A lone phenylalanine, the only aromatic residue of the site, stood at one end of an alanine-rich helical surface on the target, a TetR family transcriptional regulator from Actinomycetes. A neighbouring helix and a short loop completed the site. All structures and changes in binding described here were computed, not measured.

Target sequence: MTSAGRPKLRADAERNRDQILAAARKVFALDGPDAPLETIARTAGVGIGTLYRRFPDRETLVRAVARETLAAVLTDLRAAAAEEPAAWDAIVRLLSRSLPRQAGAQLLLFSPRAREILQDDPETAGIQQELITQLDALVQAAQFEGTLRTDVTAGDIVYCYSLILRHPAAVPELAALAFERTATLMVDGLRAQPGSRLPGRPVTGEDLKYG

Starting minibinder sequence: SFPAEFQLSKIAILTNFFTKAYARFLAKKRRRDDNGDGGDQEDADRATIRRWDDLLRELAEIRAYYLQVLEDDANQ

Co-folded model of the target and the binder:
């Protein structure tokens, strides 16, 4: 009889996985997806061997962080869509509710290096497609309500949000202030009847796909 | 391929918010009718109701299509 699958051993393995992912989110947010894995192991309080047993290489770890980050955003989107009285309110909630500790992990998703690692990852692509599809539905509903400007798509909103996330992480208090102010400016710029027309075509979800 | 589940999720969001918006319109119309203010708005209100009805019917047809796609896939 082996102890494989005992509840205590599985709970320890799951705790180690969660510790590693939490550490990776922090370290990748500060140093990008090429940050040393030894730093992540130290931050997580695990040995480097334990890290490699769960995540055999950097790309596996980056994909796991990306999937969890995207899944969290999708959960927030679903809650906003279910709970808010109008689609505009749901969109404002999504743009205004970024938590400072999650902003760095979200920023990772837009880095060129992460895009290289995430290209052709079907699990990430599936979550991303679901996010874009649901955000596009919110955008269309808000445009129909007459509250959101008609010359944008979900891709424009995601792209602008990615620019807002690009704050210096070295001063967390400033980063939070800057995010709140620029998110407010973005919300004001998204309202129907803007002062100027946007140039060119909308940025689309297809433009934002990995790969 | 595009997953029918994703399209059904999109239709659900649109239907939810369009239904809420239509309900708000009907509540405003009822208040105008109760106050006797509705005469000049009657043709515009009928046109708006027709547009809402057409939109919601189209969403229901699209929903039915994707439900059939899911049923066909489950029978594979």
């Amino acid at each position: 009889m082996t102890s494989a699958g005992r509840p205590k051993l599985r709970a320890d393995a799951e705790r180690n996985r969660d510790q590693i992912l939490a550490a990776a989110r922090k370290v990748f947010a500060l140093d990008g997806p090429d940050a040393p894995l030894e730093t992540i192991a130290r931050t997580a309080g695990v040995g480097i061997g334990t890290l490699y047993r769960r995540f055999p290489d950097r790309e596996t770890l980056v994909r796991a962080v990306a999937r969890e980050t995207l899944a969290a955003v999708l959960t927030d989107l679903r809650a906003a869509a279910a709970e808010e009285p109008a689609a505009w309110d749901a969109i404002v909630r999504l743009l205004s509710r970024s938590l400072p500790r999650q902003a760095g992990a979200q920023l990772l998703l837009f880095s060129p290096r992460a895009r290289e690692i995430l290209q052709d990852d079907p699990e990430t692509a599936g979550i991303q497609q679901e996010l874009i599809t649901q955000l596009d539905a919110l955008v269309q509903a808000a445009q129909f309500e007459g509250t959101l400007r008609t010359d944008v798509t979900a891709g424009d909103i995601v792209y602008c949000y990615s620019l807002i996330l690009r704050h210096p992480a070295a001063v967390p208090e400033l980063a939070a202030l800057a995010f709140e102010r620029t998110a407010t400016l973005m919300v004001d710029g998204l309202r129907a009847q803007p002062g100027s027309r946007l140039p060119g075509r909308p940025v689309t979800g297809e433009d934002l796909k990995y790969g | 391929s595009f997953p029918a589940e994703f399209q059904l999720s999109k239709i659900a969001i649109l239907t939810n918010f369009f239904t809420k918006a239509y309900a708000r319109f009907l509540a405003k119309k009822r208040r105008r009718d109760d106050n006797g203010d509705g005469g000049d708005q009657e043709d515009a209100d009928r046109a708006t109701i027709r547009r809402w009805d057409d939109l919601l019917r189209e969403l229901a047809e699209i929903r039915a299509y994707y439900l059939q796609v899911l049923e066909d896939d489950a029978n594979q």

The binder had 76 residues, so every higher number below belongs to the target. Its first helix ran along the target from Gln129 to Phe144 and reached the Glu84–Ala86 loop, while its second helix met Phe144. Each variant was made from, and compared with, the best design so far, termed the template.

Predicted affinity following P3E was about the same as that of the template. Neither proline nor glutamate at this position, early in the first helix, made lasting contact with the target. Binder Ser9 exchanged packing against target Gln134 for a hydrogen bond to Glu130, and the substitution was not kept.

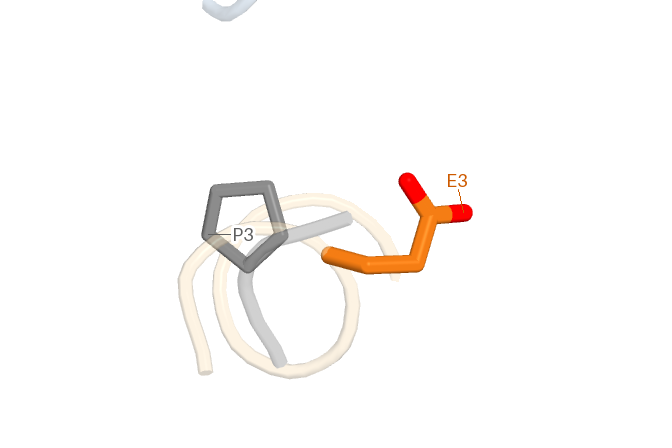
P3E, with no target residue near enough to draw; close-ups show the old side chain in gray, the new one in orange and target residues in blue. Throughout, dashed lines are the polar contacts of just the one model drawn; the discussion ignores those that don't recur across predictions.

F18H was flagged for a predicted gain in affinity. Histidine lay against target Ala141 and Phe144 as phenylalanine had, while binder Ala21 gained contact with Glu145 and Phe17 lost Ala141. A smaller, more polar ring may have suited this edge of the site. The variant became the template.

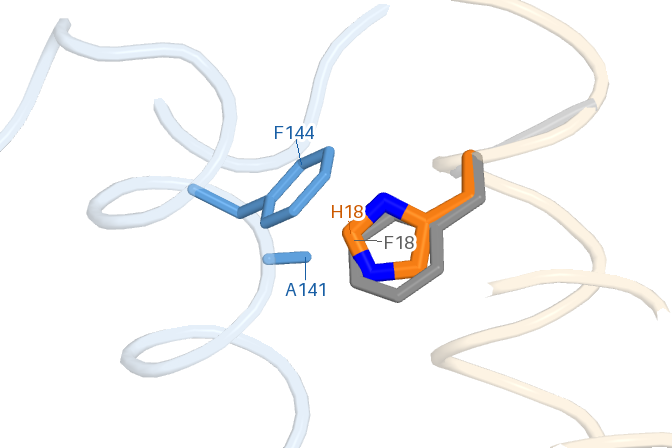
F18H beside target Ala141 and Phe144.

The F17V variant was predicted to engage the target far less strongly than the template did. Binder Phe17 had reached from the first helix into a hollow lined by target Ala81, Pro85, Ala86, Ala87 and Leu138. Valine was probably too short to fill it, and the variant could not be placed reliably.

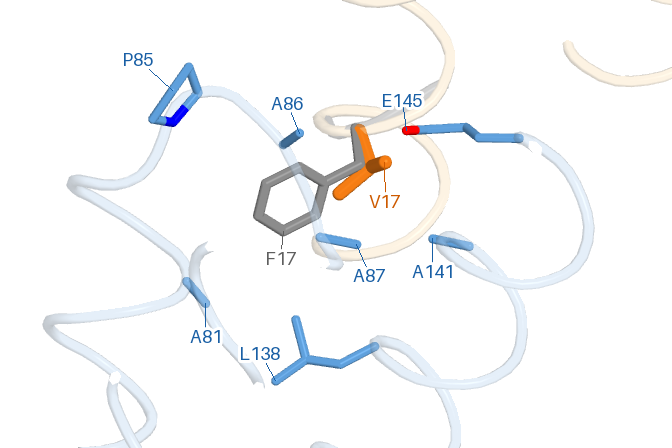
F17V laid onto the template's pose, with target Ala81, Pro85, Ala86, Ala87 and Leu138.

R51D likely disfavored complex formation, by a large predicted margin. Arg51, in the binder's second helix, had rested on target Phe144, whereas aspartate gave no dependable binding arrangement. A short, negatively charged side chain was presumably a poor partner for the aromatic ring.

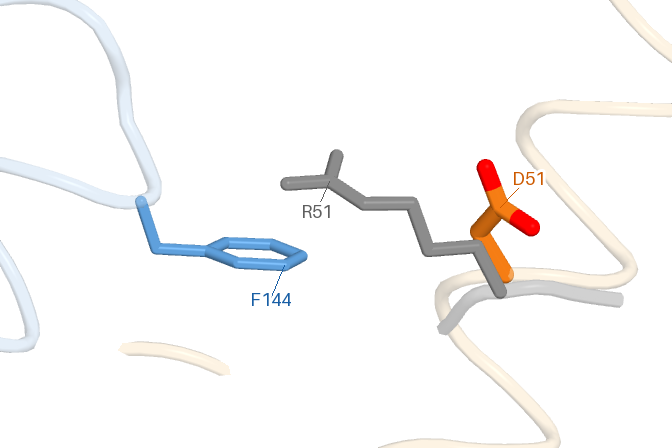
R51D beside target Phe144.

Owing to F6L/W52F, the modelled complex strengthened. In the first helix, Leu6 kept the contacts with target Gln129 and Glu130 and added Thr133, and nearby binder Phe2 reached Gly126. In the second, Phe52 took over tryptophan's contact with Phe144. The contributions could not be separated, and both substitutions were carried forward.

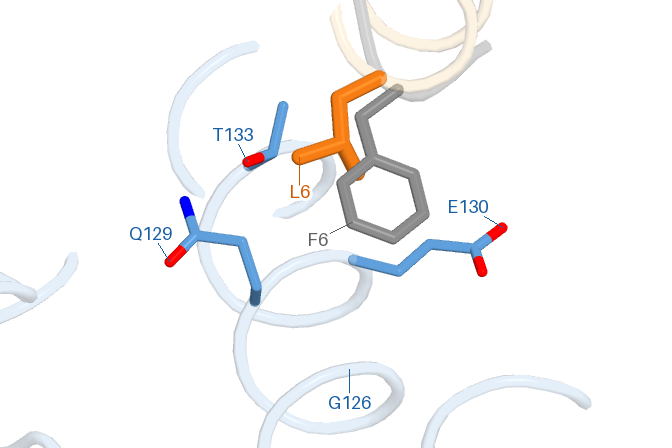
F6L with target Gly126, Gln129, Glu130 and Thr133.

Following S9H/L55A, computed affinity increased greatly. Binder Ser9 had only grazed target Thr133 and Gln134, whereas the longer His9 lay against Glu130 and hydrogen-bonded to it. Ala55 still touched Phe144, as leucine had, and contact with Ala141 passed from binder His18 to Phe17. The new hydrogen bond was a plausible contributor, although neither substitution was tested alone. Both entered the template.

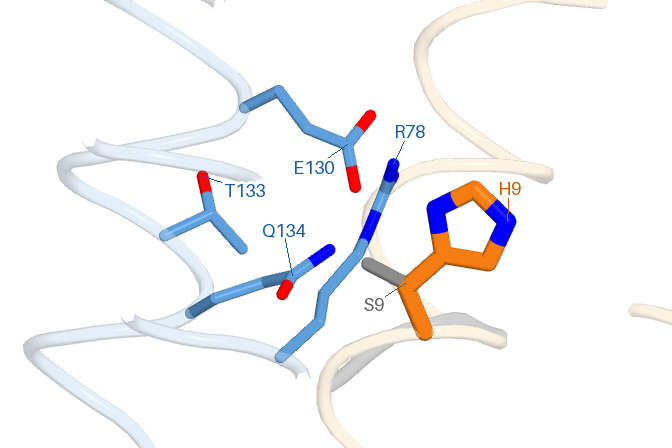
S9H with target Arg78, Glu130, Thr133 and Gln134.

L14I/R51T was flagged for a predicted loss of affinity. Binder Ile14 retained target Ala137 and Gln140 but not Ala141. Thr51 touched Phe144 but lacked the hydrogen bond that Arg51 by now made to its backbone. Elsewhere, binder Ile13 parted from Leu138, Asn16 from the Ala81 backbone and Ala21 from Glu145, suggesting a less snugly seated first helix.

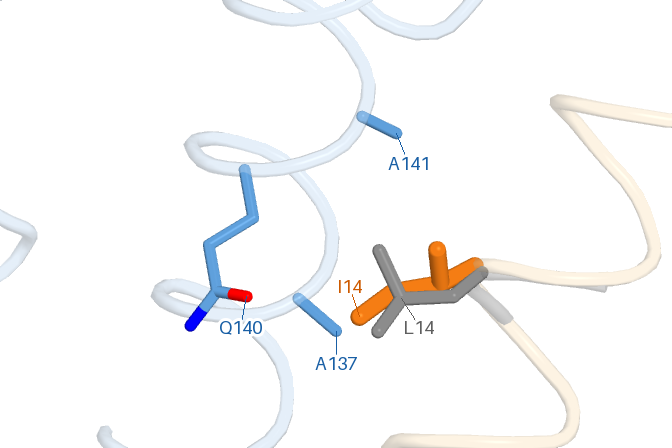
L14I with target Ala137, Gln140 and Ala141.

The K20R/R51M variant was modelled as engaging the target much more weakly than the template. Binder Arg20 kept lysine's hydrogen bond to the target Glu84 backbone and added one to that of Ala81, but no longer lay against Pro85. Met51 touched Phe144 but, having no side-chain donor, could not bond to its backbone. Binder Asn16 also lost its bond to Ala81, while Leu6 left Thr133 and Ile13 left Leu138.

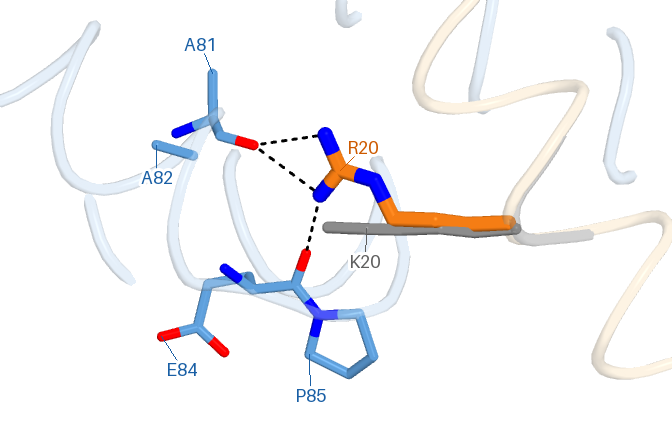
K20R with target Ala81, Ala82, Glu84 and Pro85.

H18Y was predicted to leave complex formation essentially unaffected. Tyrosine preserved histidine's contact with target Phe144 and added Ala141, while binder Ala21 lost Glu145. Either ring bearing a polar group thus appeared acceptable, and the template retained histidine.

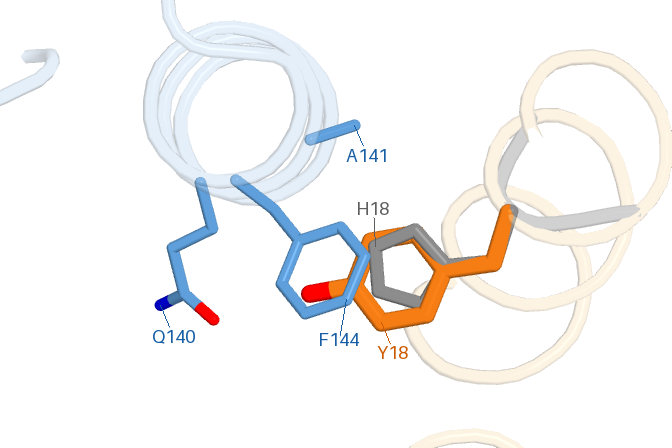
H18Y with target Gln140, Ala141 and Phe144.

With I13Q/F17L, the predicted complex weakened sharply, and no trustworthy pose emerged. Binder Ile13 had covered target Gln134, Ala137 and Leu138, one helical turn from Phe17 in its hollow. Adding a polar amide and removing the ring probably disrupted this largely nonpolar core, though the share of each was unknown.

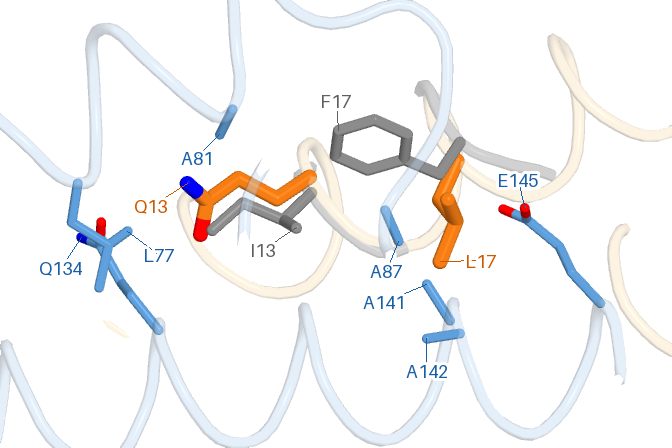
I13Q/F17L laid onto the template's pose, with target Leu77, Ala81, Ala87, Gln134 and Ala141.

Expected affinity following L6R/R51M fell far below that of the template. Binder Leu6 had lain across target Gln129, Glu130 and Thr133, and Arg51 had held both the side of Phe144 and its backbone. The variant's position was too uncertain to assign new contacts, but methionine could not have supplied the backbone hydrogen bond.

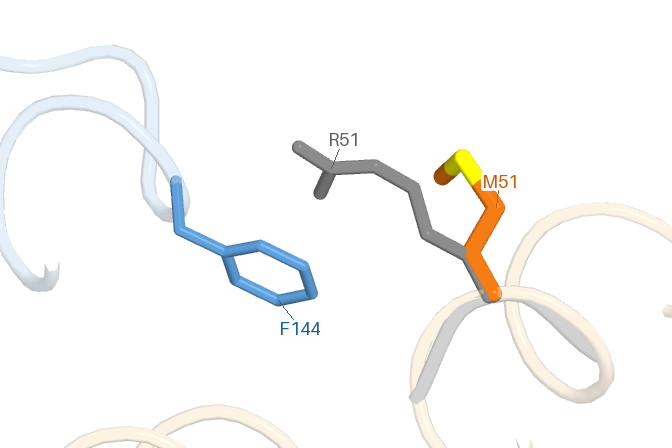
R51M laid onto the template's pose, beside target Phe144.

H9Y/R24M was flagged for a large predicted loss of affinity. Binder Tyr9 lay against target Arg78 and Gln134, giving up the hydrogen bond to Glu130. Further along the first helix, Arg24 had bonded to the Pro85 backbone and formed a salt bridge with Glu145, whereas Met24 found no stable partner. Ala21 also left Glu145. Polar anchors were thus removed toward both ends of the helix, and either loss may have mattered.

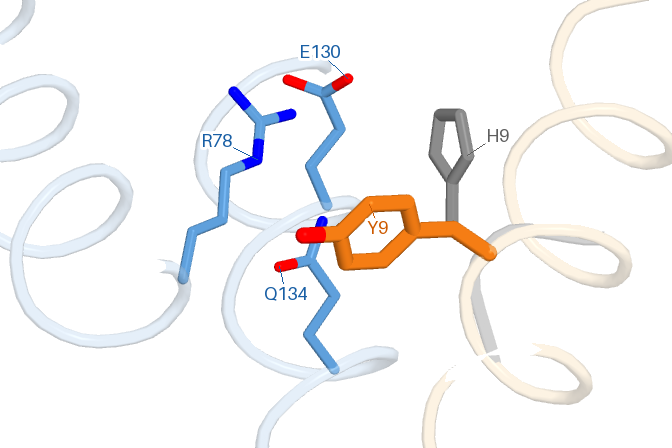
H9Y with target Arg78, Glu130 and Gln134.

The L6Y/K10N variant was expected to bind far less strongly than the template, and its placement was unresolved. Binder Lys10 had stretched over target Thr133 and Ala137, next to Leu6. Asparagine offered less hydrocarbon for that surface, and tyrosine may have fitted poorly where leucine had sat, but neither explanation was isolated.

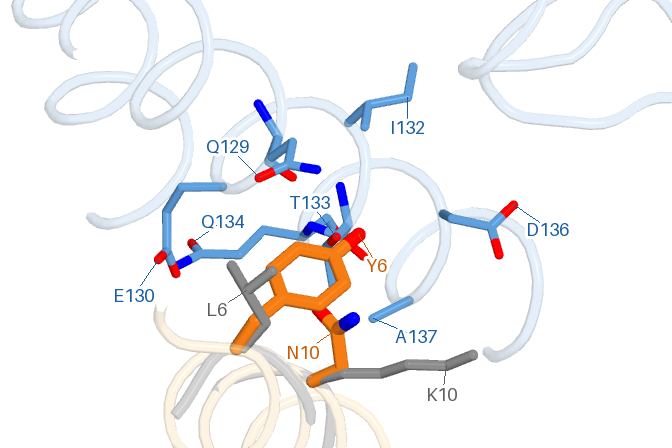
L6Y/K10N laid onto the template's pose, with target Gln129, Glu130, Thr133 and Ala137.

L6N/R51F was predicted to disfavor complex formation strongly, and no reliable arrangement was obtained. Asparagine put a polar group where binder Leu6 had packed along the target helix. Phenylalanine could in principle have stacked on target Phe144, but could not have reproduced arginine's hydrogen bond.

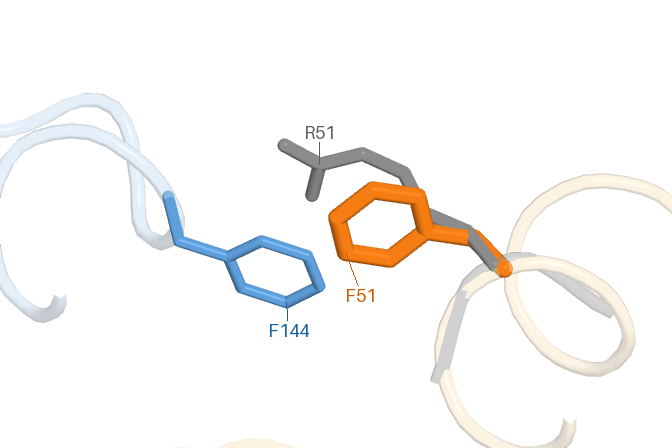
R51F laid onto the template's pose, beside target Phe144.

Owing to L14M/A21Y, the computed complex became much weaker, with no well-defined pose. Binder Leu14 had sat on target Ala137, Gln140 and Ala141, and Ala21 had been close enough to touch Glu145. Tyrosine may have crowded that narrow space, although the more flexible methionine could also have contributed.

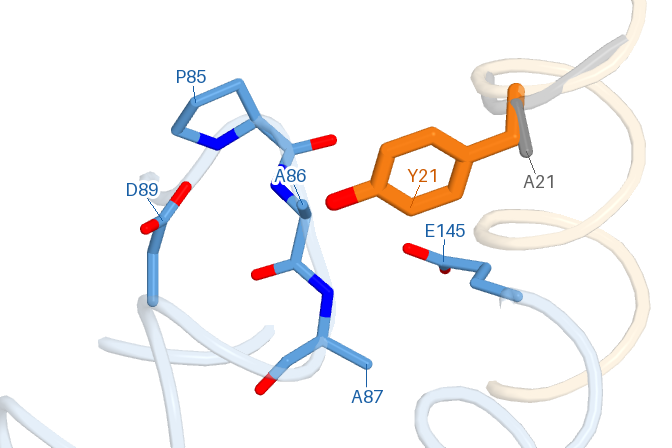
A21Y laid onto the template's pose, with target Pro85, Ala86, Ala87, Asp89 and Glu145.

After L6I/F17W, predicted affinity decreased. Binder Ile6 kept only target Gln129. Trp17 still occupied the hollow, reaching Ala90 but leaving Pro85. Binder Lys20 and Arg24 gained contacts in and beside the loop, whereas Phe2 lost Gly126, Lys10 lost Ala137 and Ile13 lost Leu138. The pair apparently loosened the early part of the first helix.

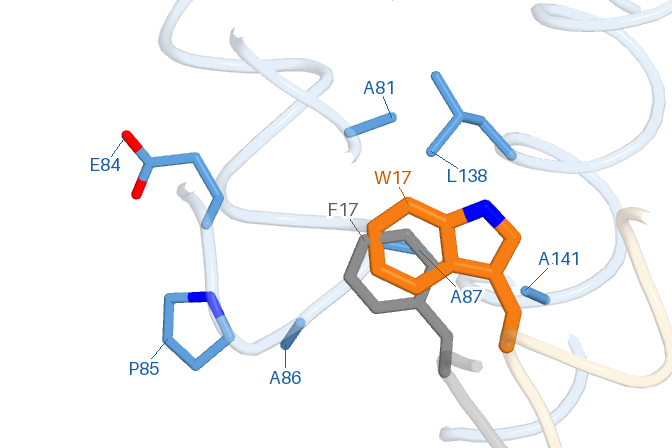
F17W with target Ala81, Pro85, Ala86, Ala87, Leu138 and Ala141.

H18E was flagged for a steep drop in modelled affinity. Binder His18 had leaned on target Phe144, and with glutamate the binder could not be positioned with any certainty. Since phenylalanine, histidine and tyrosine had all maintained that contact, loss of the ring was a likely cause, perhaps compounded by a negative charge near target Glu145.

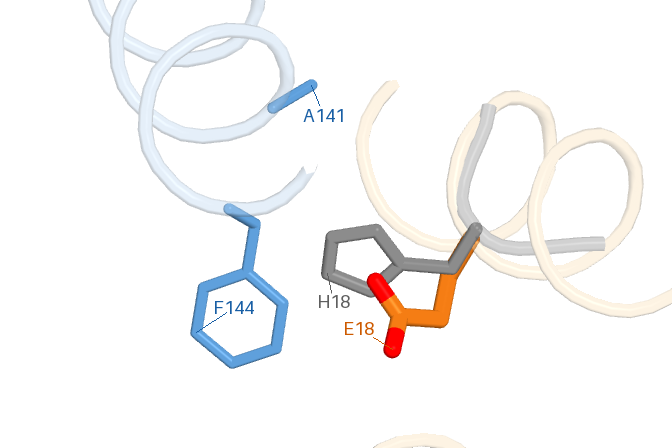
H18E beside target Ala141 and Phe144.

The L6F/R24K variant was predicted to engage the target less strongly than the template did. Binder Phe6 kept target Gln129 and Glu130 but lost Thr133. Lys24, despite its positive charge, maintained neither the Glu145 salt bridge nor the bond to the Pro85 backbone. Packing was also lost between binder Phe2 and Gly126, His9 and Glu130, and Ala21 and Glu145.

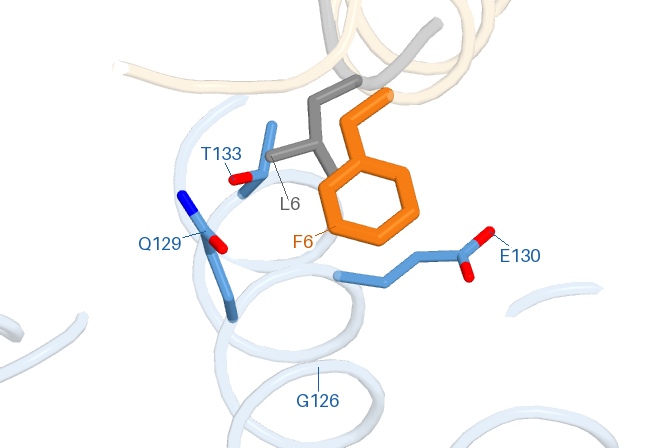
L6F with target Gly126, Gln129, Glu130 and Thr133.

The best design overall was therefore F6L/S9H/F18H/W52F/L55A, which had a confidently modelled interface and was predicted to bind far better than the starting design.

Final sequence: SFPAELQLHKIAILTNFHTKAYARFLAKKRRRDDNGDGGDQEDADRATIRRFDDALRELAEIRAYYLQVLEDDANQ

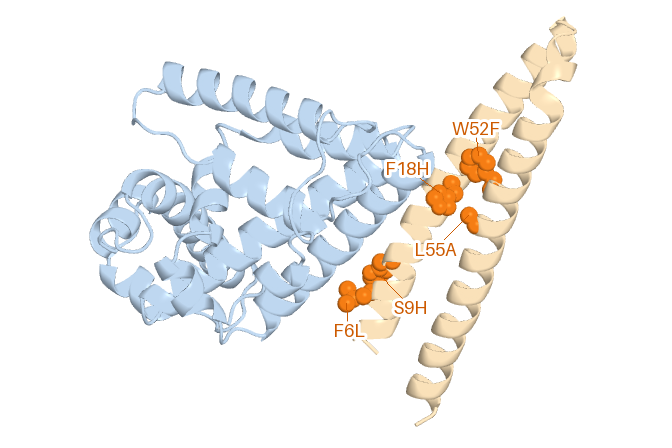
The whole final complex, with the target in pale blue, the binder in pale orange and the side chains that differ from the start as orange spheres.

Taken together, the predictions favored a binder helix with a nonpolar centre: Phe17 in the hollow between the target loop and Leu138, with Ile13 and Leu14 alongside around Ala137. Polar contacts flanked this centre, with His9 bonded to target Glu130, Asn16 and Lys20 to the backbone at Ala81 and Glu84, and Arg24 to the Pro85 backbone and Glu145. Leu6 and Lys10 covered target Thr133. Around target Phe144, the preferred binder residues were a polar ring at position 18 (histidine or tyrosine), Arg51, Phe52 and Ala55.

The clearest features to avoid, each tested alone, were a small side chain such as valine at binder position 17 and an acidic one at 18 or 51. Paired substitutions argued more tentatively against bulk at position 21, a polar residue at 13, and replacing Leu6, Leu14 or Arg24, even with close chemical relatives.